# Antibody Fv design against a Desulforamulus rubrerythrin diiron-binding domain-containing protein

Target sequence: MPKITQCKRDEYKGGGEFIVAKLTQKEIQNNLLKQAYDGEVLRQAKYSYLMDIIKDKRLKKLFKVFAMTARGHIAELKQEMQNLDIK

Starting Fv, with VH and VL each numbered sequentially: VH: QVQLKESGPGILQPSQTLSLTCSFSGFSLSSPFFRASWIRQPSGKGLEWLAHIGVSNSKEYNPSLKSRLKISKDTSNNQVFLKITSVDTADTATYYCVQTTFDYWGQGTSVTVSS VL: DIVLTQSPGSLAVSLGQRATISCRASESVEFSGYNFLHWYQQKPGQPPKLLIYRATSRESGIPDRFSGSGSRTDFTLTINPVEADDVATYYCQQDEDAPVTFGAGTKLEIK

In silico complex, binder last:
Amino acid sequence: MPKITQCKRDEYKGGGEFIVAKLTQKEIQNNLLKQAYDGEVLRQAKYSYLMDIIKDKRLKKLFKVFAMTARGHIAELKQEMQNLDIK
Amino acid sequence: QVQLKESGPGILQPSQTLSLTCSFSGFSLSSPFFRASWIRQPSGKGLEWLAHIGVSNSKEYNPSLKSRLKISKDTSNNQVFLKITSVDTADTATYYCVQTTFDYWGQGTSVTVSS
Amino acid sequence: DIVLTQSPGSLAVSLGQRATISCRASESVEFSGYNFLHWYQQKPGQPPKLLIYRATSRESGIPDRFSGSGSRTDFTLTINPVEADDVATYYCQQDEDAPVTFGAGTKLEIK
Repeated sequence: MPKITQCKRDEYKGGGEFIVAKLTQKEIQNNLLKQAYDGEVLRQAKYSYLMDIIKDKRLKKLFKVFAMTARGHIAELKQEMQNLDIK
Repeated sequence: QVQLKESGPGILQPSQTLSLTCSFSGFSLSSPFFRASWIRQPSGKGLEWLAHIGVSNSKEYNPSLKSRLKISKDTSNNQVFLKITSVDTADTATYYCVQTTFDYWGQGTSVTVSS
Repeated sequence: DIVLTQSPGSLAVSLGQRATISCRASESVEFSGYNFLHWYQQKPGQPPKLLIYRATSRESGIPDRFSGSGSRTDFTLTINPVEADDVATYYCQQDEDAPVTFGAGTKLEIK
């Protein structure tokens, strides 16, 4: 007799198919986009803080650019996650 | 929802000190993202940057006004302040506070220095 | 101080046409290949709103009909096609060097 255990995440499809515990392309994309988003948020926070404490004017300008670039990446990732219905 | 709200005296007389408060809601001044500026705009005219303050209490001032300007913050009350000493009629303007990291602007507060 | 000179001071454009606004800096606003020149829109009774940062990058939520170009000292904001909602004053702003400075503005009207 087959043992029905640990299949709480599996879903039935019409026609009796089982979805085994293998990440779909959508699940892989969701996880990677969330990780990229979180990484960009941390990067923006880092560069925003560094530009605040650095005295050297040239480095402040570089970190200002890096912070604005991270801000742009966050906006793009958020839009793409929204387009893919990732919450 | 992040909101910035300026408050000030509305009307004051020459030689007095203008004190402005910017109150933040939905955003913490202890955030590493905190950066704020004061910008003013005389009626029907352009924009003039006055001062800047960052999360580490770093400060910058417009050099043409630096001797009269003081920017500060109260992190526990989520407020940014600007003082302008020895005002005259040229200081009549709408005053904006701006969270520059995300381009959040208050609606501005009108200040008139009466002659 | 870096002076930003906008032209024209005002312009009237028909709906659906192209509007072009110029900003010239008294000194280069370029650092390490980045142009510290930004464009703002201000509608009557409202604070300014960022449209374009670093000369060419559109702010989140800004429609594709807004674009920026130029480098160093010469910059252009283009609105194509112009819509009724675009009636506003447009400012360029630089933060390459202190103090932060703004252009005098360009008023856009529908004719």

All structures and outcomes here are computed predictions, and none has been checked in the lab.

## Trial 1: VH P32R, R35D and D103N

Together, VH P32R, R35D and D103N are predicted to be harmless, and the starting design remains the current lead. In CDR-H1, P32 rests against target A45 and R35 against target M51, while neither new residue holds a contact. VH position 103 still only grazes target R71. New packing elsewhere, including VH V55 against target S48, may offset the losses.

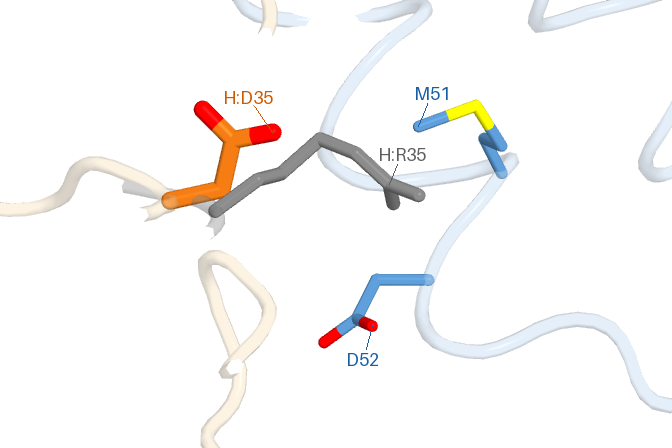
VH R35D near target M51 and D52, with the old side chain in gray, the new one in orange and target residues in blue. Dashes in these pictures mark polar contacts in a single prediction; the text counts only contacts that most of the models share.

## Trial 2: VH N57G and VL Y34F

The pair VH N57G and VL Y34F is predicted to be harmful and is dropped. VH position 57 stays at the edge of target D52, and VL F34 lies against target V65 as the tyrosine does. The backbone hydrogen bond from VH T101 to target R71 disappears, but the local contacts do not explain why.

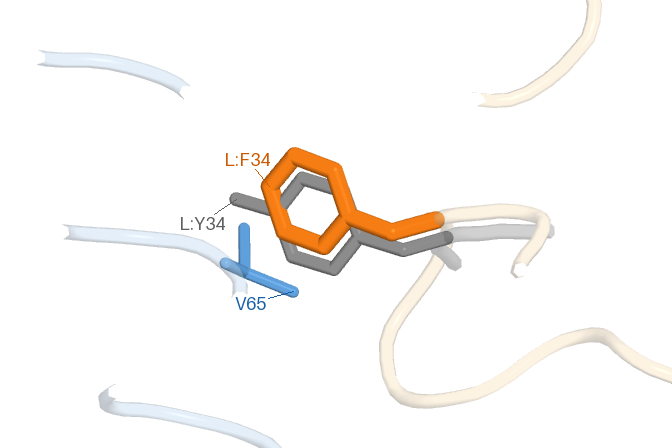
VL Y34F beside target V65.

## Trial 3: VH S56W and VL S32M

Combining VH S56W with VL S32M is predicted to be very harmful, leaving the Fv without a reliable placement on the target. In the current lead, VH S56 in CDR-H2 hydrogen-bonds to target D52 through both backbone and hydroxyl, whereas VL S32 has no lasting contact. Trading a small donor for a bulky indole is the likelier cause, though it is not isolated.

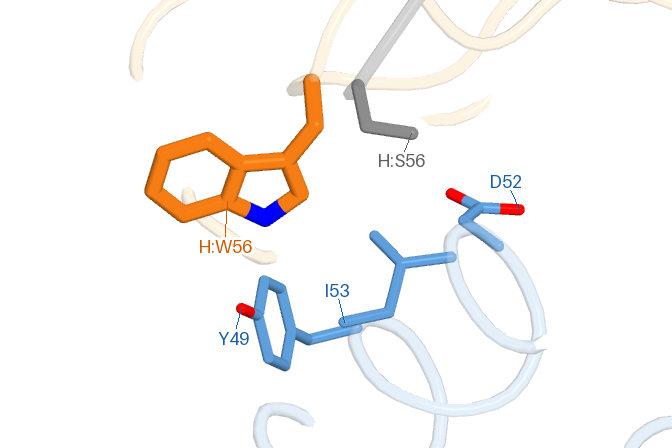
VH S56W with target Y49, D52 and I53.

## Trial 4: VH P32L, VH F33D and VL F36L

VH P32L, VH F33D and VL F36L are predicted to be helpful, and this design becomes the current lead. VH L32 extends the proline's contact with target A45 to target Y49, a good nonpolar partner for leucine. VH D33 gives up the ring's packing against target Q44 and A45, and VL L36 only brushes the target K61, K64 and V65 patch that F36 covers.

Meanwhile, VH R35 gains a salt bridge to target D52, and VL H38 and R54 settle against target M68. Removing the rings may let neighbors fit better, but no single replacement can take the credit.

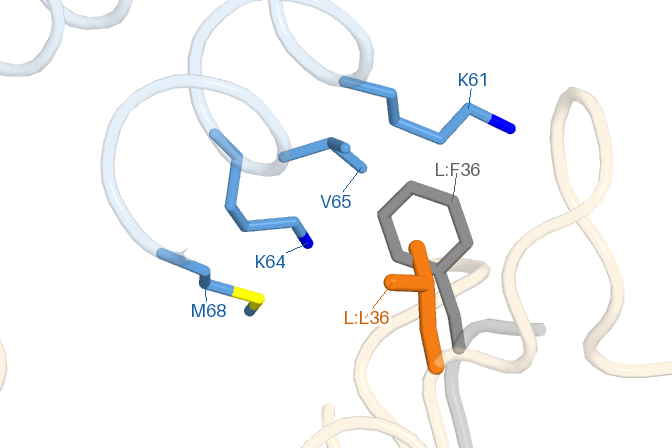
VL F36L with target K61, K64, V65 and M68.

## Trial 5: VH L32F, VL F31W and VL L36H

The prediction for VH L32F, VL F31W and VL L36H is very harmful, and the Fv adopts a different pose. VH position 32 loses target A45 and Y49. In CDR-L1, W31 leaves target R58, K61 and L62 for Y37, K78, M81 and Q82, while VL H36 hydrogen-bonds to target Y37. The larger rings may not fit the original site.

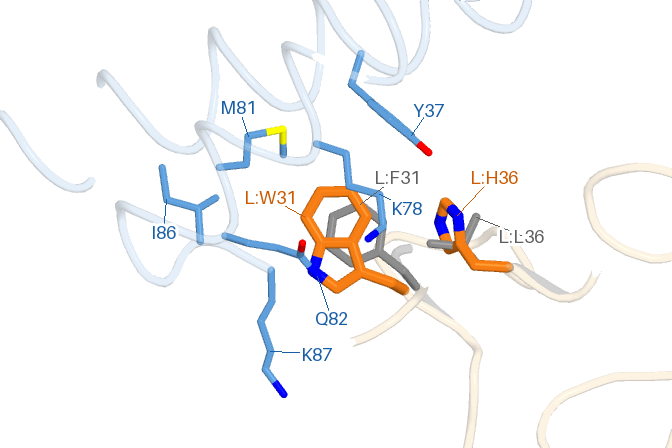
VL F31W and L36H near target Y37, K78, M81, Q82, I86 and K87, with the old binder laid onto the new pose.

## Trial 6: VH V55N, S56W and F102E

As a set, VH V55N, S56W and F102E are predicted to be very harmful. VH positions 55 and 56 both lose their hydrogen bonds to target D52, as does the unchanged VH S58. VH W56 instead engages target Y49 and I53, and VH E102 replaces packing against target Q44 with a hydrogen bond. These new contacts apparently cannot make up for the disruption around the aspartate.

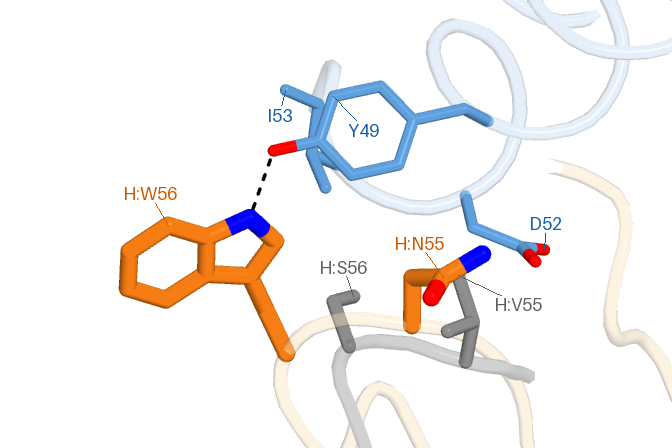
VH V55N and S56W with target Y49, D52 and I53.

## Trial 7: VH D33E, VH S58N and VL R54V

VH D33E, VH S58N and VL R54V are predicted to be harmless, so the current lead stands. The longer VH E33 sits against target A45 and S48, and VH N58 bonds to the backbone of target D52. In CDR-L2, V54 keeps contact with target M68 but cannot make the arginine's hydrogen bonds to target V65 and T69. New contacts from VL framework residue Y53 to target R71 and G72 may compensate.

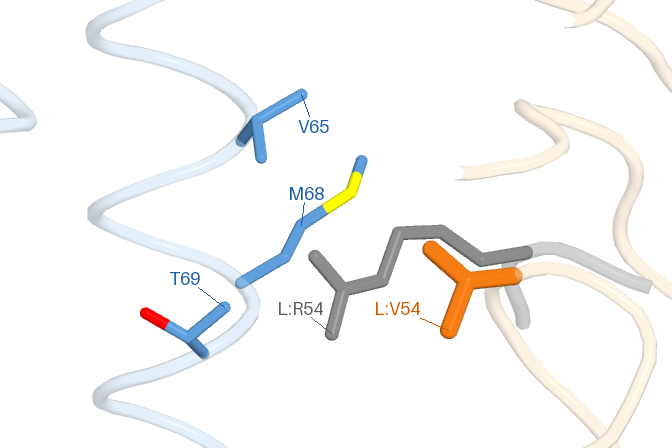
VL R54V with target V65, M68 and T69.

## Trial 8: VH L32F, G54N and T100E

Introducing VH L32F, G54N and T100E is predicted to be very harmful. VH F32 keeps the leucine's partners, and VH position 100 remains out of contact. VH N54 gains a hydrogen bond to target D52, but VH V55 and S56 lose their backbone bonds to it. A side chain in place of glycine may crowd or reshape CDR-H2.

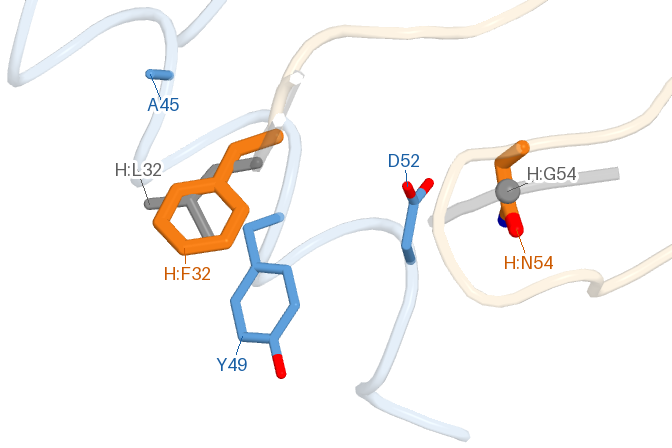
VH L32F and G54N with target A45, Y49 and D52.

## Trial 9: VH T100S and VL Y34V

VH T100S with VL Y34V is predicted to be harmless and is not carried forward. Neither residue at VH position 100 holds a target contact. VL V34 still meets target V65, suggesting that this nonpolar contact needs no ring, although VL H38 loses target M68.

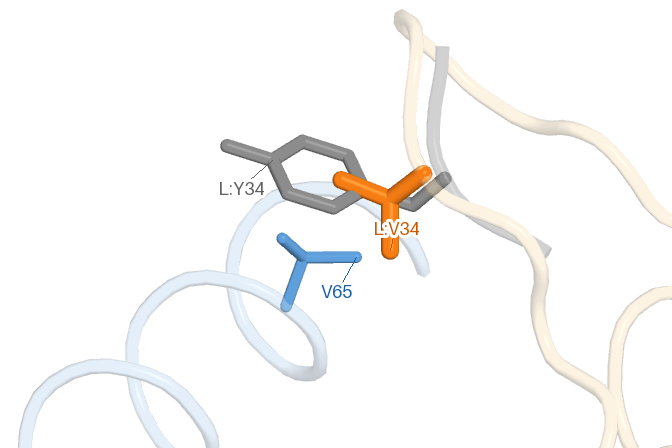
VL Y34V beside target V65.

## Trial 10: VH D33N and T101H

The replacements VH D33N and T101H are predicted to be helpful, and both enter the current lead. Where VH D33 only skims target A45 and S48, the neutral amide of N33 hydrogen-bonds to target Q44. In CDR-H3, H101 turns the threonine's faint contacts into packing against target S48 and a backbone hydrogen bond to target R71. Neighboring VH F102 also reaches that arginine. Either replacement, or both, could account for the gain.

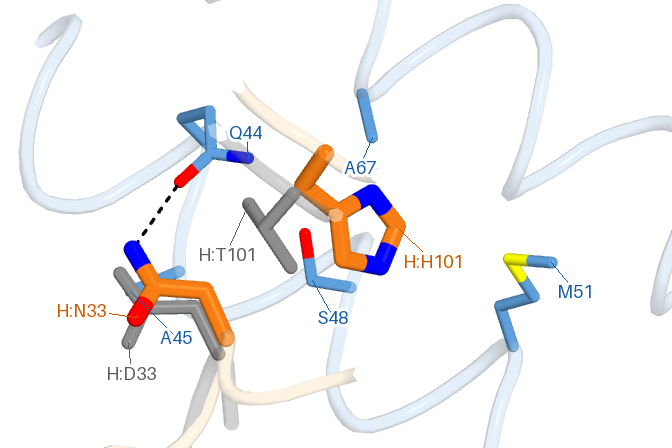
VH T101H and D33N with target Q44, A45, S48, M51 and A67.

## Trial 11: VH V55Y, VH H101D and VL E59K

Taken together, VH V55Y, VH H101D and VL E59K are predicted to be harmful. VH Y55 preserves the valine's contacts, and VH D101 trades packing for hydrogen bonds to target Q44 and S48. VL K59 loses the glutamate's salt bridge to target R71. Putting a positive charge near that arginine is a plausible cause.

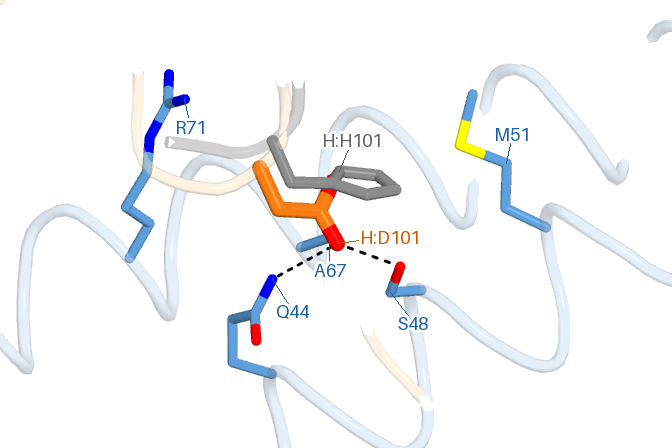
VH H101D with target Q44, S48, M51, A67 and R71.

## Trial 12: VH N33H and VL Y34F

Pairing VH N33H with VL Y34F is predicted to be harmful. VH H33 keeps the bond to target Q44 and adds contacts with target A45, and VL F34 stays against target V65. The visible loss is VH F102 against target R71, which explains little. Y34F has now appeared in two harmful sets, yet valine is tolerated there, so a missing hydroxyl is not a sufficient explanation.

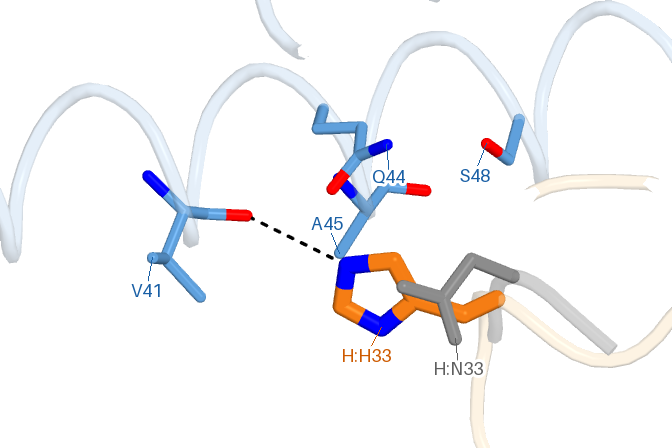
VH N33H with target V41, Q44, A45 and S48.

## Trial 13: VH L32F, VH S56Y and VL F31N

VH L32F, VH S56Y and VL F31N are predicted to be very harmful, with no dependable pose emerging. Tyrosine is much larger than the serine that bonds to target D52, and asparagine lacks the ring that lies against target R58, K61 and L62. Either change, or the added bulk beside target A45 and Y49, could unsettle the interface.

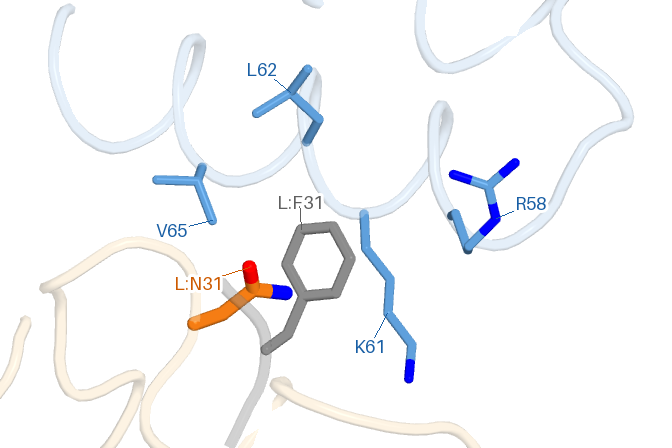
VL F31N with target R58, K61, L62 and V65.

## Trial 14: VL S32V and E96Q

For VL S32V and E96Q, the predicted effect is harmless, and the current lead is retained. VL V32 makes only glancing contact with target R58 and L62. In CDR-L3, Q96 loses the salt bridge to target K61 but keeps the backbone hydrogen bond, so the charge seems dispensable here.

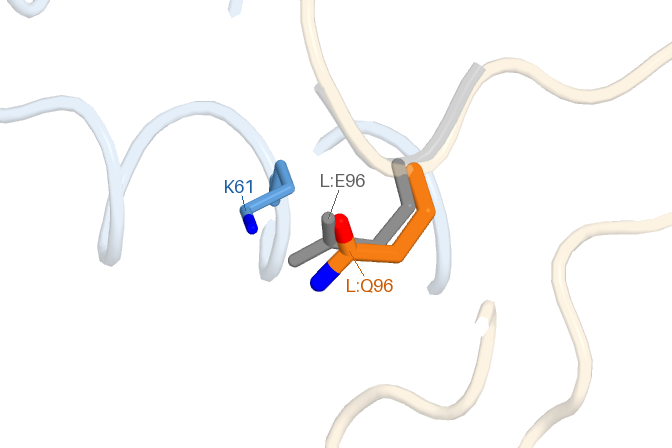
VL E96Q beside target K61.

## Trial 15: VH N33D, S58N and H101T

The combination of VH N33D, S58N and H101T is predicted to be harmful. VH D33 loses the bond to target Q44, T101 loses packing against target S48, and N58 no longer bonds to target D52. Since S58N is tolerated in trial 7, the result probably reflects undoing trial 10.

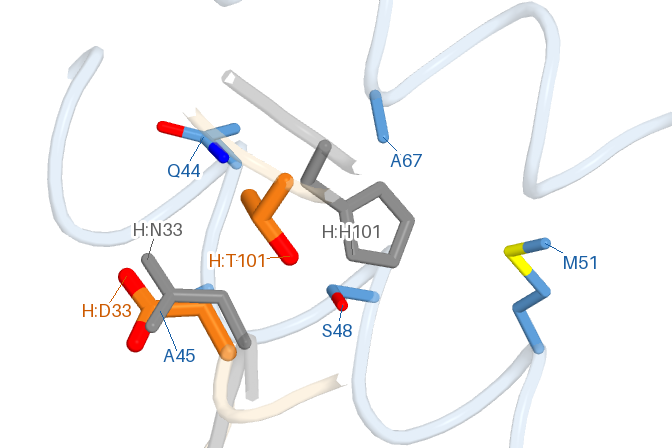
VH H101T and N33D with target Q44, A45, S48, M51 and A67.

## Trial 16: VH L32F, VH S56R and VL E59A

With VH L32F, VH S56R and VL E59A, the predicted effect is very harmful. VH F32 retains target A45 and Y49. Despite its complementary charge, VH R56 leaves target D52 for Y49 and I53, perhaps because it is too long. VL A59 loses the salt bridge to target R71, which pairs with VH D103 instead, and VH H101 loses its hold on target S48 and R71.

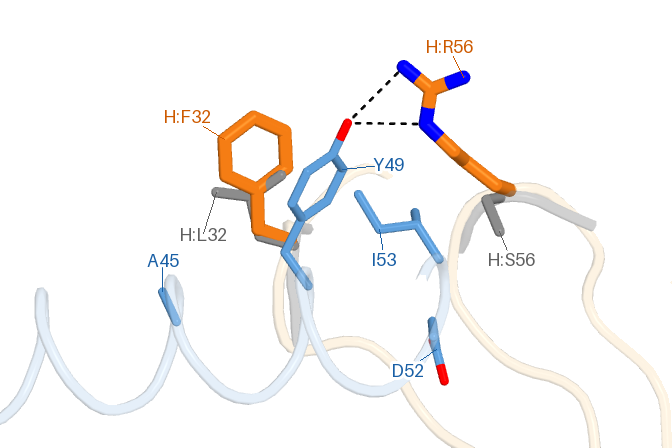
VH L32F and S56R with target A45, Y49, D52 and I53.

## Trial 17: VH V55P and S58G

VH V55P plus S58G is predicted to be very harmful. Proline still lies against target Y49 but has no backbone NH to donate to target D52. VH G58 bonds to the aspartate through its backbone, while VH S56 loses its side-chain bond and VH H101 shifts away from target S48. Both replacements also alter backbone flexibility, which may distort CDR-H2.

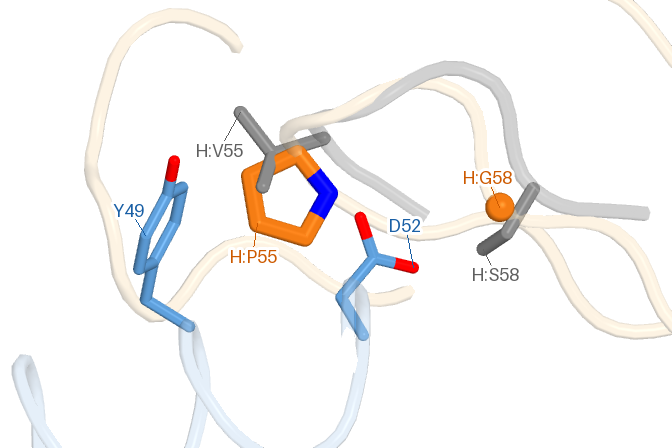
VH V55P and S58G with target Y49 and D52.

## The resulting design

The best design is the one from trial 10, carrying VH P32L, F33N and T101H with VL F36L. It is predicted to be a large improvement on the start, and its interface is modelled with confidence.

Final sequence: VH: QVQLKESGPGILQPSQTLSLTCSFSGFSLSSLNFRASWIRQPSGKGLEWLAHIGVSNSKEYNPSLKSRLKISKDTSNNQVFLKITSVDTADTATYYCVQTHFDYWGQGTSVTVSS VL: DIVLTQSPGSLAVSLGQRATISCRASESVEFSGYNLLHWYQQKPGQPPKLLIYRATSRESGIPDRFSGSGSRTDFTLTINPVEADDVATYYCQQDEDAPVTFGAGTKLEIK

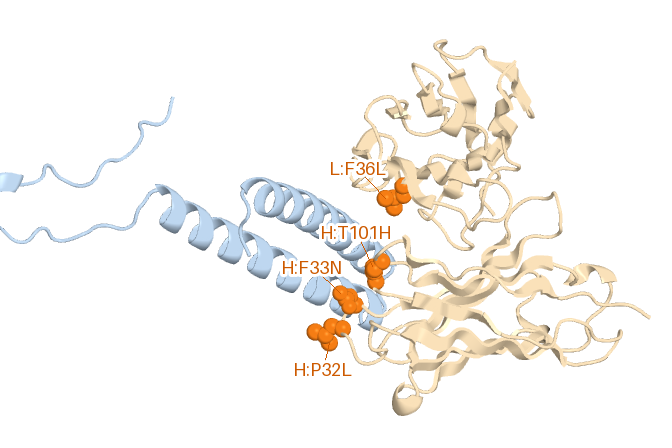
The whole final complex, with the target in pale blue, the binder in pale orange and side chains that differ from the start as orange spheres.

## What the predictions favor

On this helical surface, the predictions favor a compact CDR-H2 around target D52: glycine at VH 54, a backbone donor such as valine at VH 55, and small polar side chains at VH 56 and 58. Nearby, they favor leucine at VH 32 against target A45 and Y49, asparagine at VH 33 for target Q44, and histidine at VH 101 against target S48.

Target R71 is served by VH F102, the backbone of VH H101 and an acid at VL 59. VL F31 covers target R58, K61 and L62, and VL D95 pairs with target K64, though that position is never varied. There appears to be more freedom at VH 35, VL 54 and VL 96.

The replacements to avoid are large residues at VH 56, proline at VH 55, phenylalanine at VH 32 or VL 34, and loss of VL F31 or E59. Each appears only in combinations predicted to be harmful, so its individual cost remains uncertain.